Q: What is the target, and where is its site?

A: It is arsenate reductase 1, an enzyme that reduces arsenate to arsenite. The site spans loops and helices, mixing acidic side chains with hydrophobic patches.

Q: The target sequence is: MDKKTIYFICTGNSCRSQMAEGWGKEILGEDWNVYSAGIETHGVNPRAIEAMKEVDIDISNHTSDLIDNDILKQSDLVVTLCSDADDNCPILPPNVKKEHWGFEDPAGKEWSEFQRVRDEIKLAIEKFKLR

The starting design, a 71-residue helical minibinder, is: DIRYFLQQERAFYDQVLRQARRRGRDEEEAKRRIAELFVELSELYRRSDSEQRFMQIFYRLAYRLRRELLQ

Backbone model:
């Protein structure tokens, strides 16, 4: 039986969705194919890479990618991580579920905000796994 | 697929105008700007070799216009 697919979407695919991809691959990767994308590409935020490194997850090889319509249509679940992404999420086929998991944007804020958002995303993914 | 694209355009139009009304923005300006975008996208669609790349451009332009209109 093929793995299910979860697609994390933010505006720029630079921080929250990259952390979510990192955590998602670690926590869900046995049962889920995990991807992330943005409406735009802003490059992977170096502070996101550093925050994930603190918890032994290497996302240094991740790329900031635009939404891939093939992945989008083949997804079992699309998760938007910010209000802008949720407002601008493409219309999904009927078989694709959409959820909004809102997190604060840590960009330009204190280092502790990167750590806090990283850990909130972990908890959301762990909670999702238990469903 | 032209139907998928047209569905996205309709959804974008309805959503942006509803939010513009709710936020007290200029609805007639929004209609004009969206119409201009749709003309541009129609021309781009005709020249596009890749539906994937075209839809990515659509998503980006729609996002930027929405931000400008509702900001």
């Amino acid at each position: 039986m093929d793995k299910k697919t979860i697609y994390f979407i933010c505006t720029g695919n630079s921080c929250r969705s990259q952390m979510a991809e990192g955590w998602g691959k670690e926590i869900l990767g046995e049962d889920w194919n995990v991807y992330s994308a943005g409406i735009e590409t802003h490059g992977v935020n170096p502070r996101a890479i550093e925050a994930m490194k603190e918890v032994d997850i290497d996302i240094s090889n991740h790329t900031s990618d635009l939404i891939d319509n093939d992945i989008l249509k083949q997804s079992d679940l699309v998760v938007t991580l910010c209000s802008d992404a949720d407002d601008n999420c493409p219309i999904l086929p009927p078989n694709v579920k959409k959820e909004h998991w809102g997190f604060e944007d840590p960009a330009g804020k204190e280092w502790s905000e990167f750590q806090r958002v990283r850990d909130e995303i972990k908890l959301a993914i762990e909670k999702f796994k238990l469903r | 697929d032209i139907r998928y694209f047209l569905q996205q355009e309709r959804a974008f139009y309805d959503q942006v105008l509803r939010q513009a009304r709710r936020r007290g923005r200029d609805e007639e300006e929004a209609k004009r700007r969206i119409a201009e975008l749709f003309v541009e996208l129609s021309e781009l669609y005709r020249r596009s070799d890749s539906e994937q790349r075209f839809m990515q451009i659509f998503y980006r332009l729609a996002y930027r216009l929405r931000r400008e209109l509702l900001q």

How are edits judged?

A: Every structure and outcome is computed, with nothing measured in a lab. Each trial is compared with the parent sequence, the best design so far.

Q: What does Y59R+Y63R do to the binder?

A: It is predicted to destabilize the complex greatly. On the binder's third helix, Y59 hydrogen-bonds to target N69 and touches P90, while Y63 lies against target T11, I39, E40, D84 and N88. With arginines, no reliable placement emerges, suggesting that charge cannot replace ring packing.

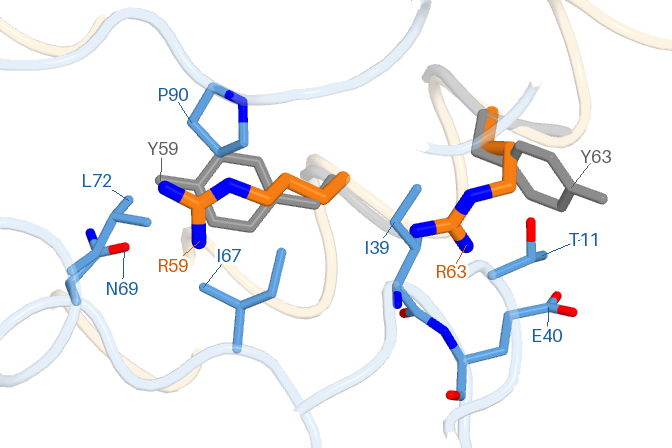
Y59R+Y63R near target I39, E40, N69 and P90, with old side chains gray, new ones orange and target residues blue. Only one of the repeated predictions is pictured each time, with dashes for its possible hydrogen bonds; the discussion ignores those that don't recur across predictions.

Q: And Q15R+Q52N?

A: This is expected to be a stronger binder, and becomes the parent sequence. On the first helix, Q15 only grazes target D87, whereas the longer R15 hydrogen-bonds to its backbone, as binder R66 stops doing so. N52 keeps glutamine's bonds to target D68 and the N69 backbone. Either edit could be responsible.

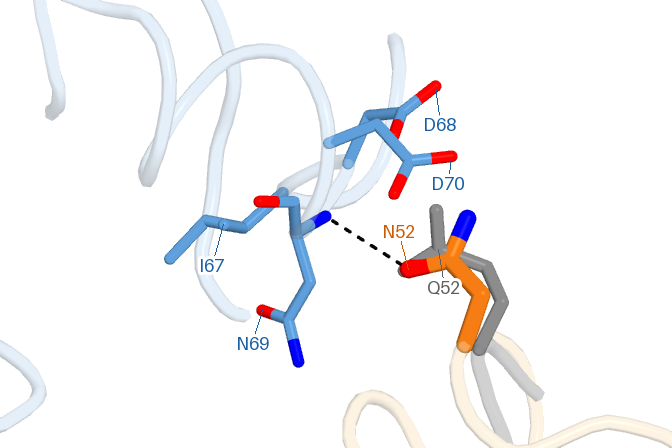
Q52N beside target D68 and N69.

Q: What about Q7R+Q19P+F38L+Y59F?

A: The set is predicted to stabilize the complex and is carried forward. F59 keeps its packing on target P90 but leaves I67 and N69. Binder Y4 and N52 gain hydrogen bonds to the N69 side chain, perhaps replacing the lost hydroxyl, and Y63 gains one to target D84. N52 loses its bond to D68. R7 brushes target I91, while P19 and L38 make no lasting contact.

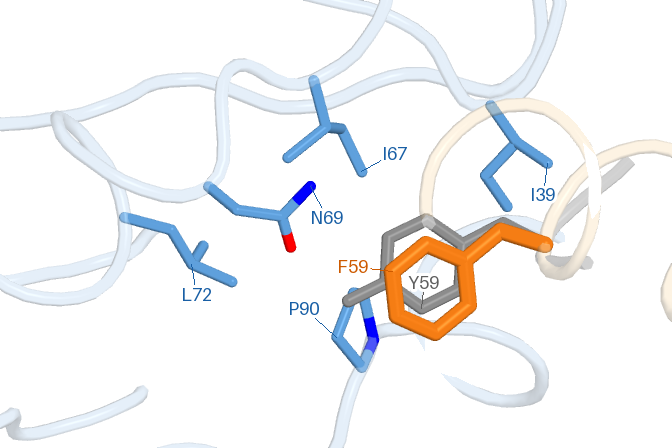
Y59F near target I67, N69 and P90.

Q: How does R7N+V16T+E28R fare?

A: It is expected to be a much weaker binder, with no dependable pose. R7 only skims target I91 and the others lack steady contacts, so the interface does not explain this.

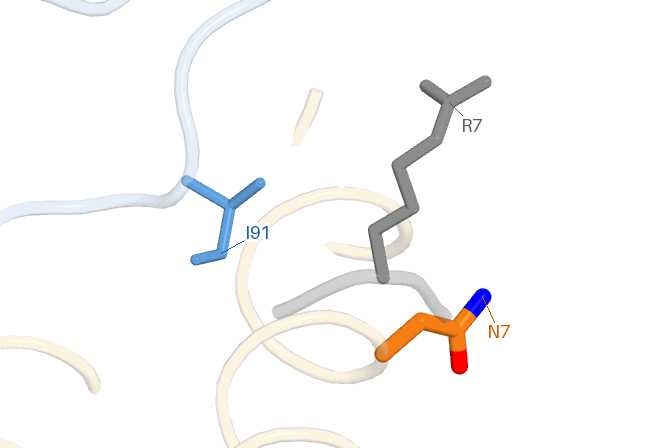
R7N beside target I91.

Q: What follows from Q8I+R15H+Q56Y?

A: Marked destabilization is predicted, leaving the binding mode uncertain. Binder Q8 hydrogen-bonds to the target backbone at I91, R15 at D87 and C89, and Q56 at I67. Isoleucine's side chain cannot do this, and the rings may not fit.

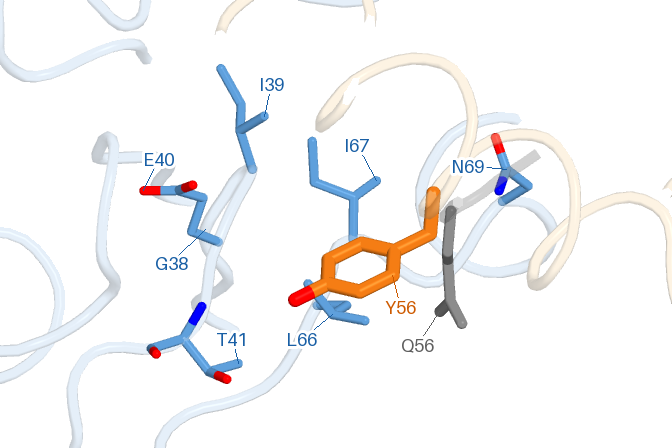
Q56Y near target L66 and I67.

Q: And Q8R+M55T?

A: A far weaker binder is expected, without a settled pose. M55 hardly meets target N69, but Q8 nestles against target P90 and I91. Arginine may be too long there, and threonine may weaken the helix.

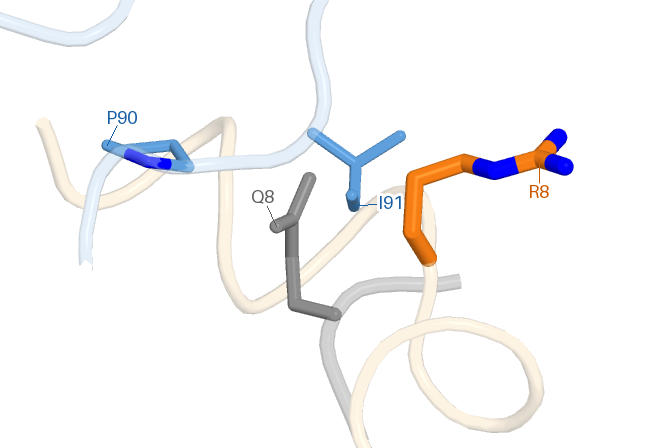
Q8R beside target P90 and I91.

Q: What does R7Q+Y63K do?

A: It is predicted to destabilize the complex severely, and the docking becomes unreliable. Earlier parent sequences tolerate Q7, so suspicion falls on K63. Lysine complements nearby acids but lacks tyrosine's broad face and its hydroxyl for target D84.

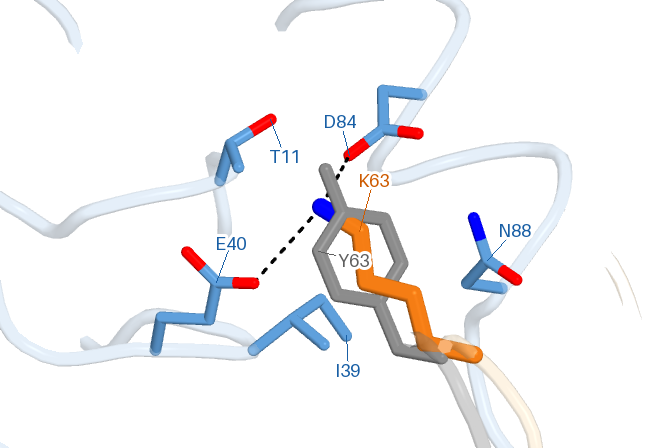
Y63K among target T11, I39, E40, D84 and N88.

Q: What about R15Q+R53F+M55N+Y63F?

A: This is expected to be a much weaker binder, with no clear placement. F63 retains a ring but cannot hydrogen-bond to target D84, and Q15 may fall short of the target backbone. R53 and M55 offer little contact, but no edit is isolated.

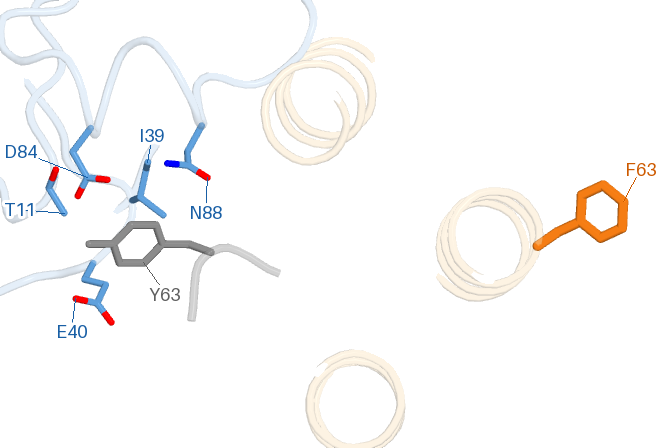
Y63F among target I39, D84 and N88.

Q: And R15V+Y63H+R64N+R66Y?

A: The complex is predicted to be heavily destabilized, its geometry unresolved. The edits remove R15's hydrogen-bonding group, shrink the ring at 63 and forfeit R64's salt bridge to target E40. Losing three arginines probably also reduces attraction to this acidic surface.

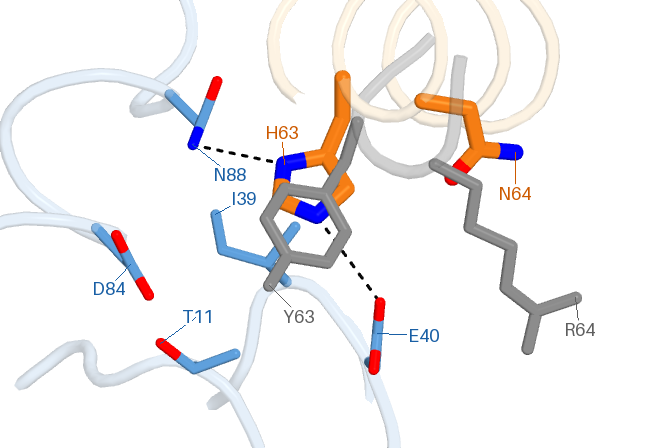
Y63H+R64N near target E40, D84 and N88.

Q: How does Q8Y+N52R+F59R+Y63R compare?

A: It is expected to be a far weaker binder, lacking a trustworthy pose. The amides bonding to target I91 and N69 go, along with the rings on target P90 and I39. Added positive charge apparently cannot compensate.

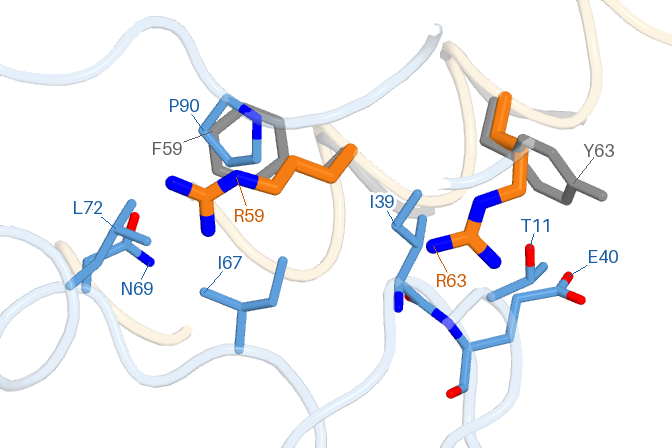
F59R+Y63R near target I39, E40 and P90.

Q: What about F5Y+A20V+R60V?

A: These edits are predicted to stabilize the complex, giving a new parent sequence. R60 lies against target E40, whereas V60 packs against the hydrophobic target L66, and binder R67 gains a salt bridge to E40. That rearrangement plausibly helps, though Y5 and V20, without steady target contacts, may contribute.

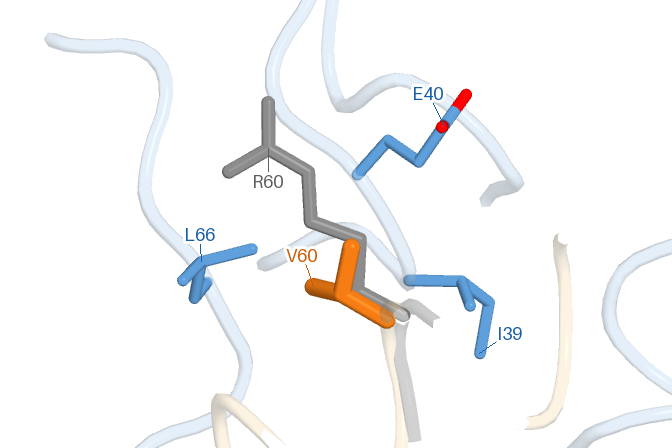
R60V near target E40 and L66.

Q: And R23Q+E28R+E51L?

A: Predicted stability is essentially unchanged, so the parent sequence stays. Binder E51's salt bridge to target K73 gives way to a glancing leucine contact, suggesting the bridge is dispensable. Positions 23 and 28 stay off the interface.

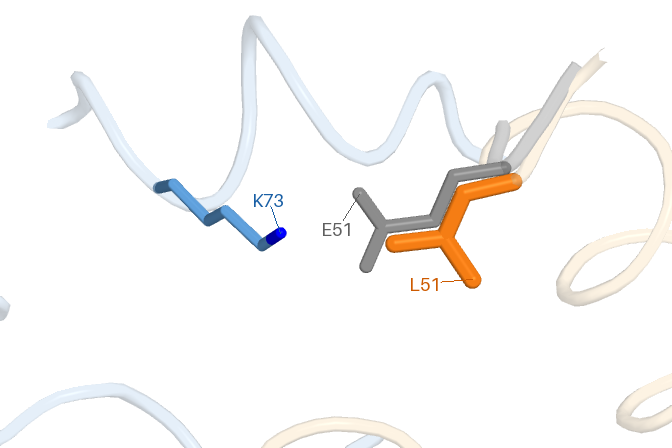
E51L beside target K73.

Q: What does R7M+R66E do?

A: A large destabilization is predicted, with no credible docking. R7 now rests against target I91, and binder R66 lightly touches target D87 and N88. Glutamate might be repelled by D87, though losing R7 could also matter.

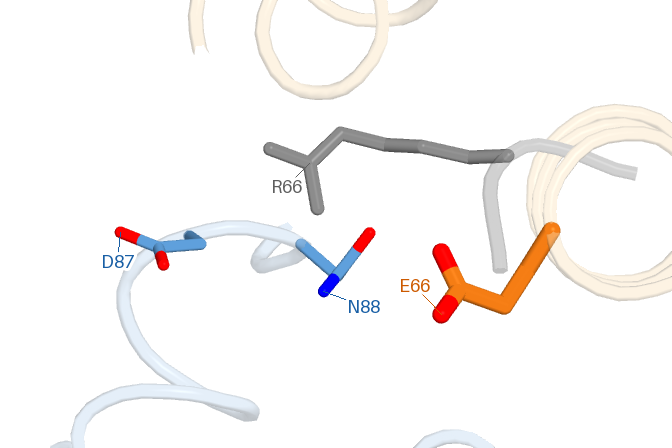
R66E beside target D87 and N88.

Q: What about M55Y+Q56R+F59A+V60W?

A: The variant is expected to be a much weaker binder and finds no definite pose. Alanine removes the ring covering target P90, arginine replaces the amide bonding to target I67's backbone, and tryptophan may crowd target L66.

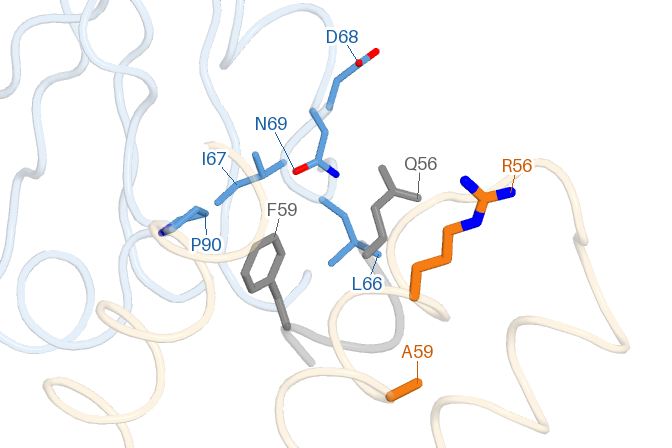
Q56R+F59A near target L66, I67 and P90.

Q: And F59L+V60L?

A: The pair is predicted to destabilize the complex sharply, leaving its arrangement in doubt. Both positions stay hydrophobic, so shape may matter: target P90 may prefer a flat ring, or target L66 a compact neighbor.

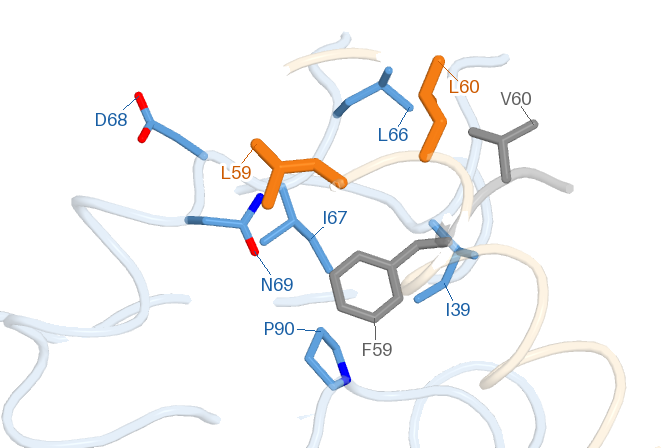
F59L+V60L near target L66 and P90.

Q: How does N52L+V60F+R66N fare?

A: A far weaker binder is expected, with no firm placement. Leucine cannot reproduce N52's hydrogen bonds to target N69, phenylalanine may be too bulky beside target L66, and asparagine removes a positive charge near target D87.

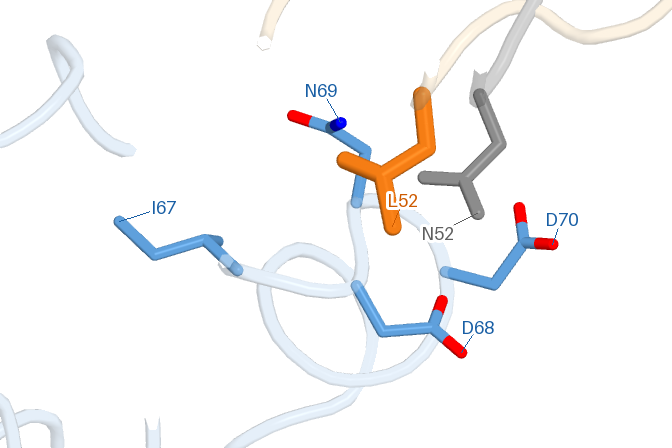
N52L beside target D68 and N69.

Q: What about R15H+E51K+Q56D+F59M?

A: Strong destabilization is predicted, and the pose is uncertain. Histidine may not reach the backbone of target C89 as R15 does, and lysine would face target K73. Aspartate cannot donate a hydrogen bond as Q56 can, and methionine removes the ring on target P90.

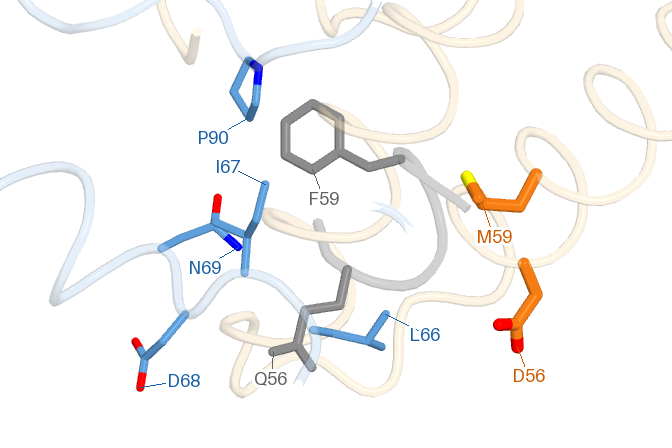
Q56D+F59M near target L66, I67 and P90.

Q: Which design is best overall?

A: It carries F5Y+Q7R+Q15R+Q19P+A20V+F38L+Q52N+Y59F+R60V, has a confidently modelled interface, and is expected to be a much stronger binder than the start.

Its sequence is: DIRYYLRQERAFYDRVLRPVRRRGRDEEEAKRRIAELLVELSELYRRSDSENRFMQIFFVLAYRLRRELLQ

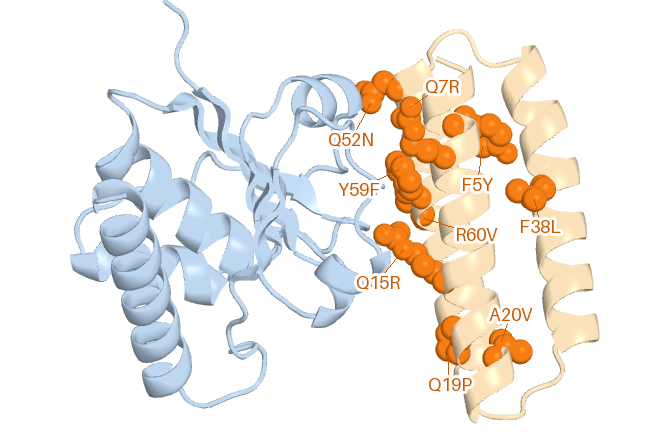
The final complex, with the target pale blue, the binder pale orange and side chains that differ from the start as orange spheres.

Q: What does this target want from a binder?

A: The predictions favor aromatic rings on the third helix: Y63 spanning target T11, I39, E40, D84 and N88, and F59 on target P90, with compact V60 against target L66. They favor hydrogen-bond donors for the target backbone, namely Q8 to I91, R15 to C89, N52 to N69 and Q56 to I67. Around these, binder Y4 bonds to target N69, R7 and A11 cover target I91, and R64 and R67 pair with target E40.

They disfavor losing the ring at binder position 59 or the tyrosine at 63, replacing those donors, enlarging V60, or placing an acid near target D87. Because edits come in groups, each preference remains an inference.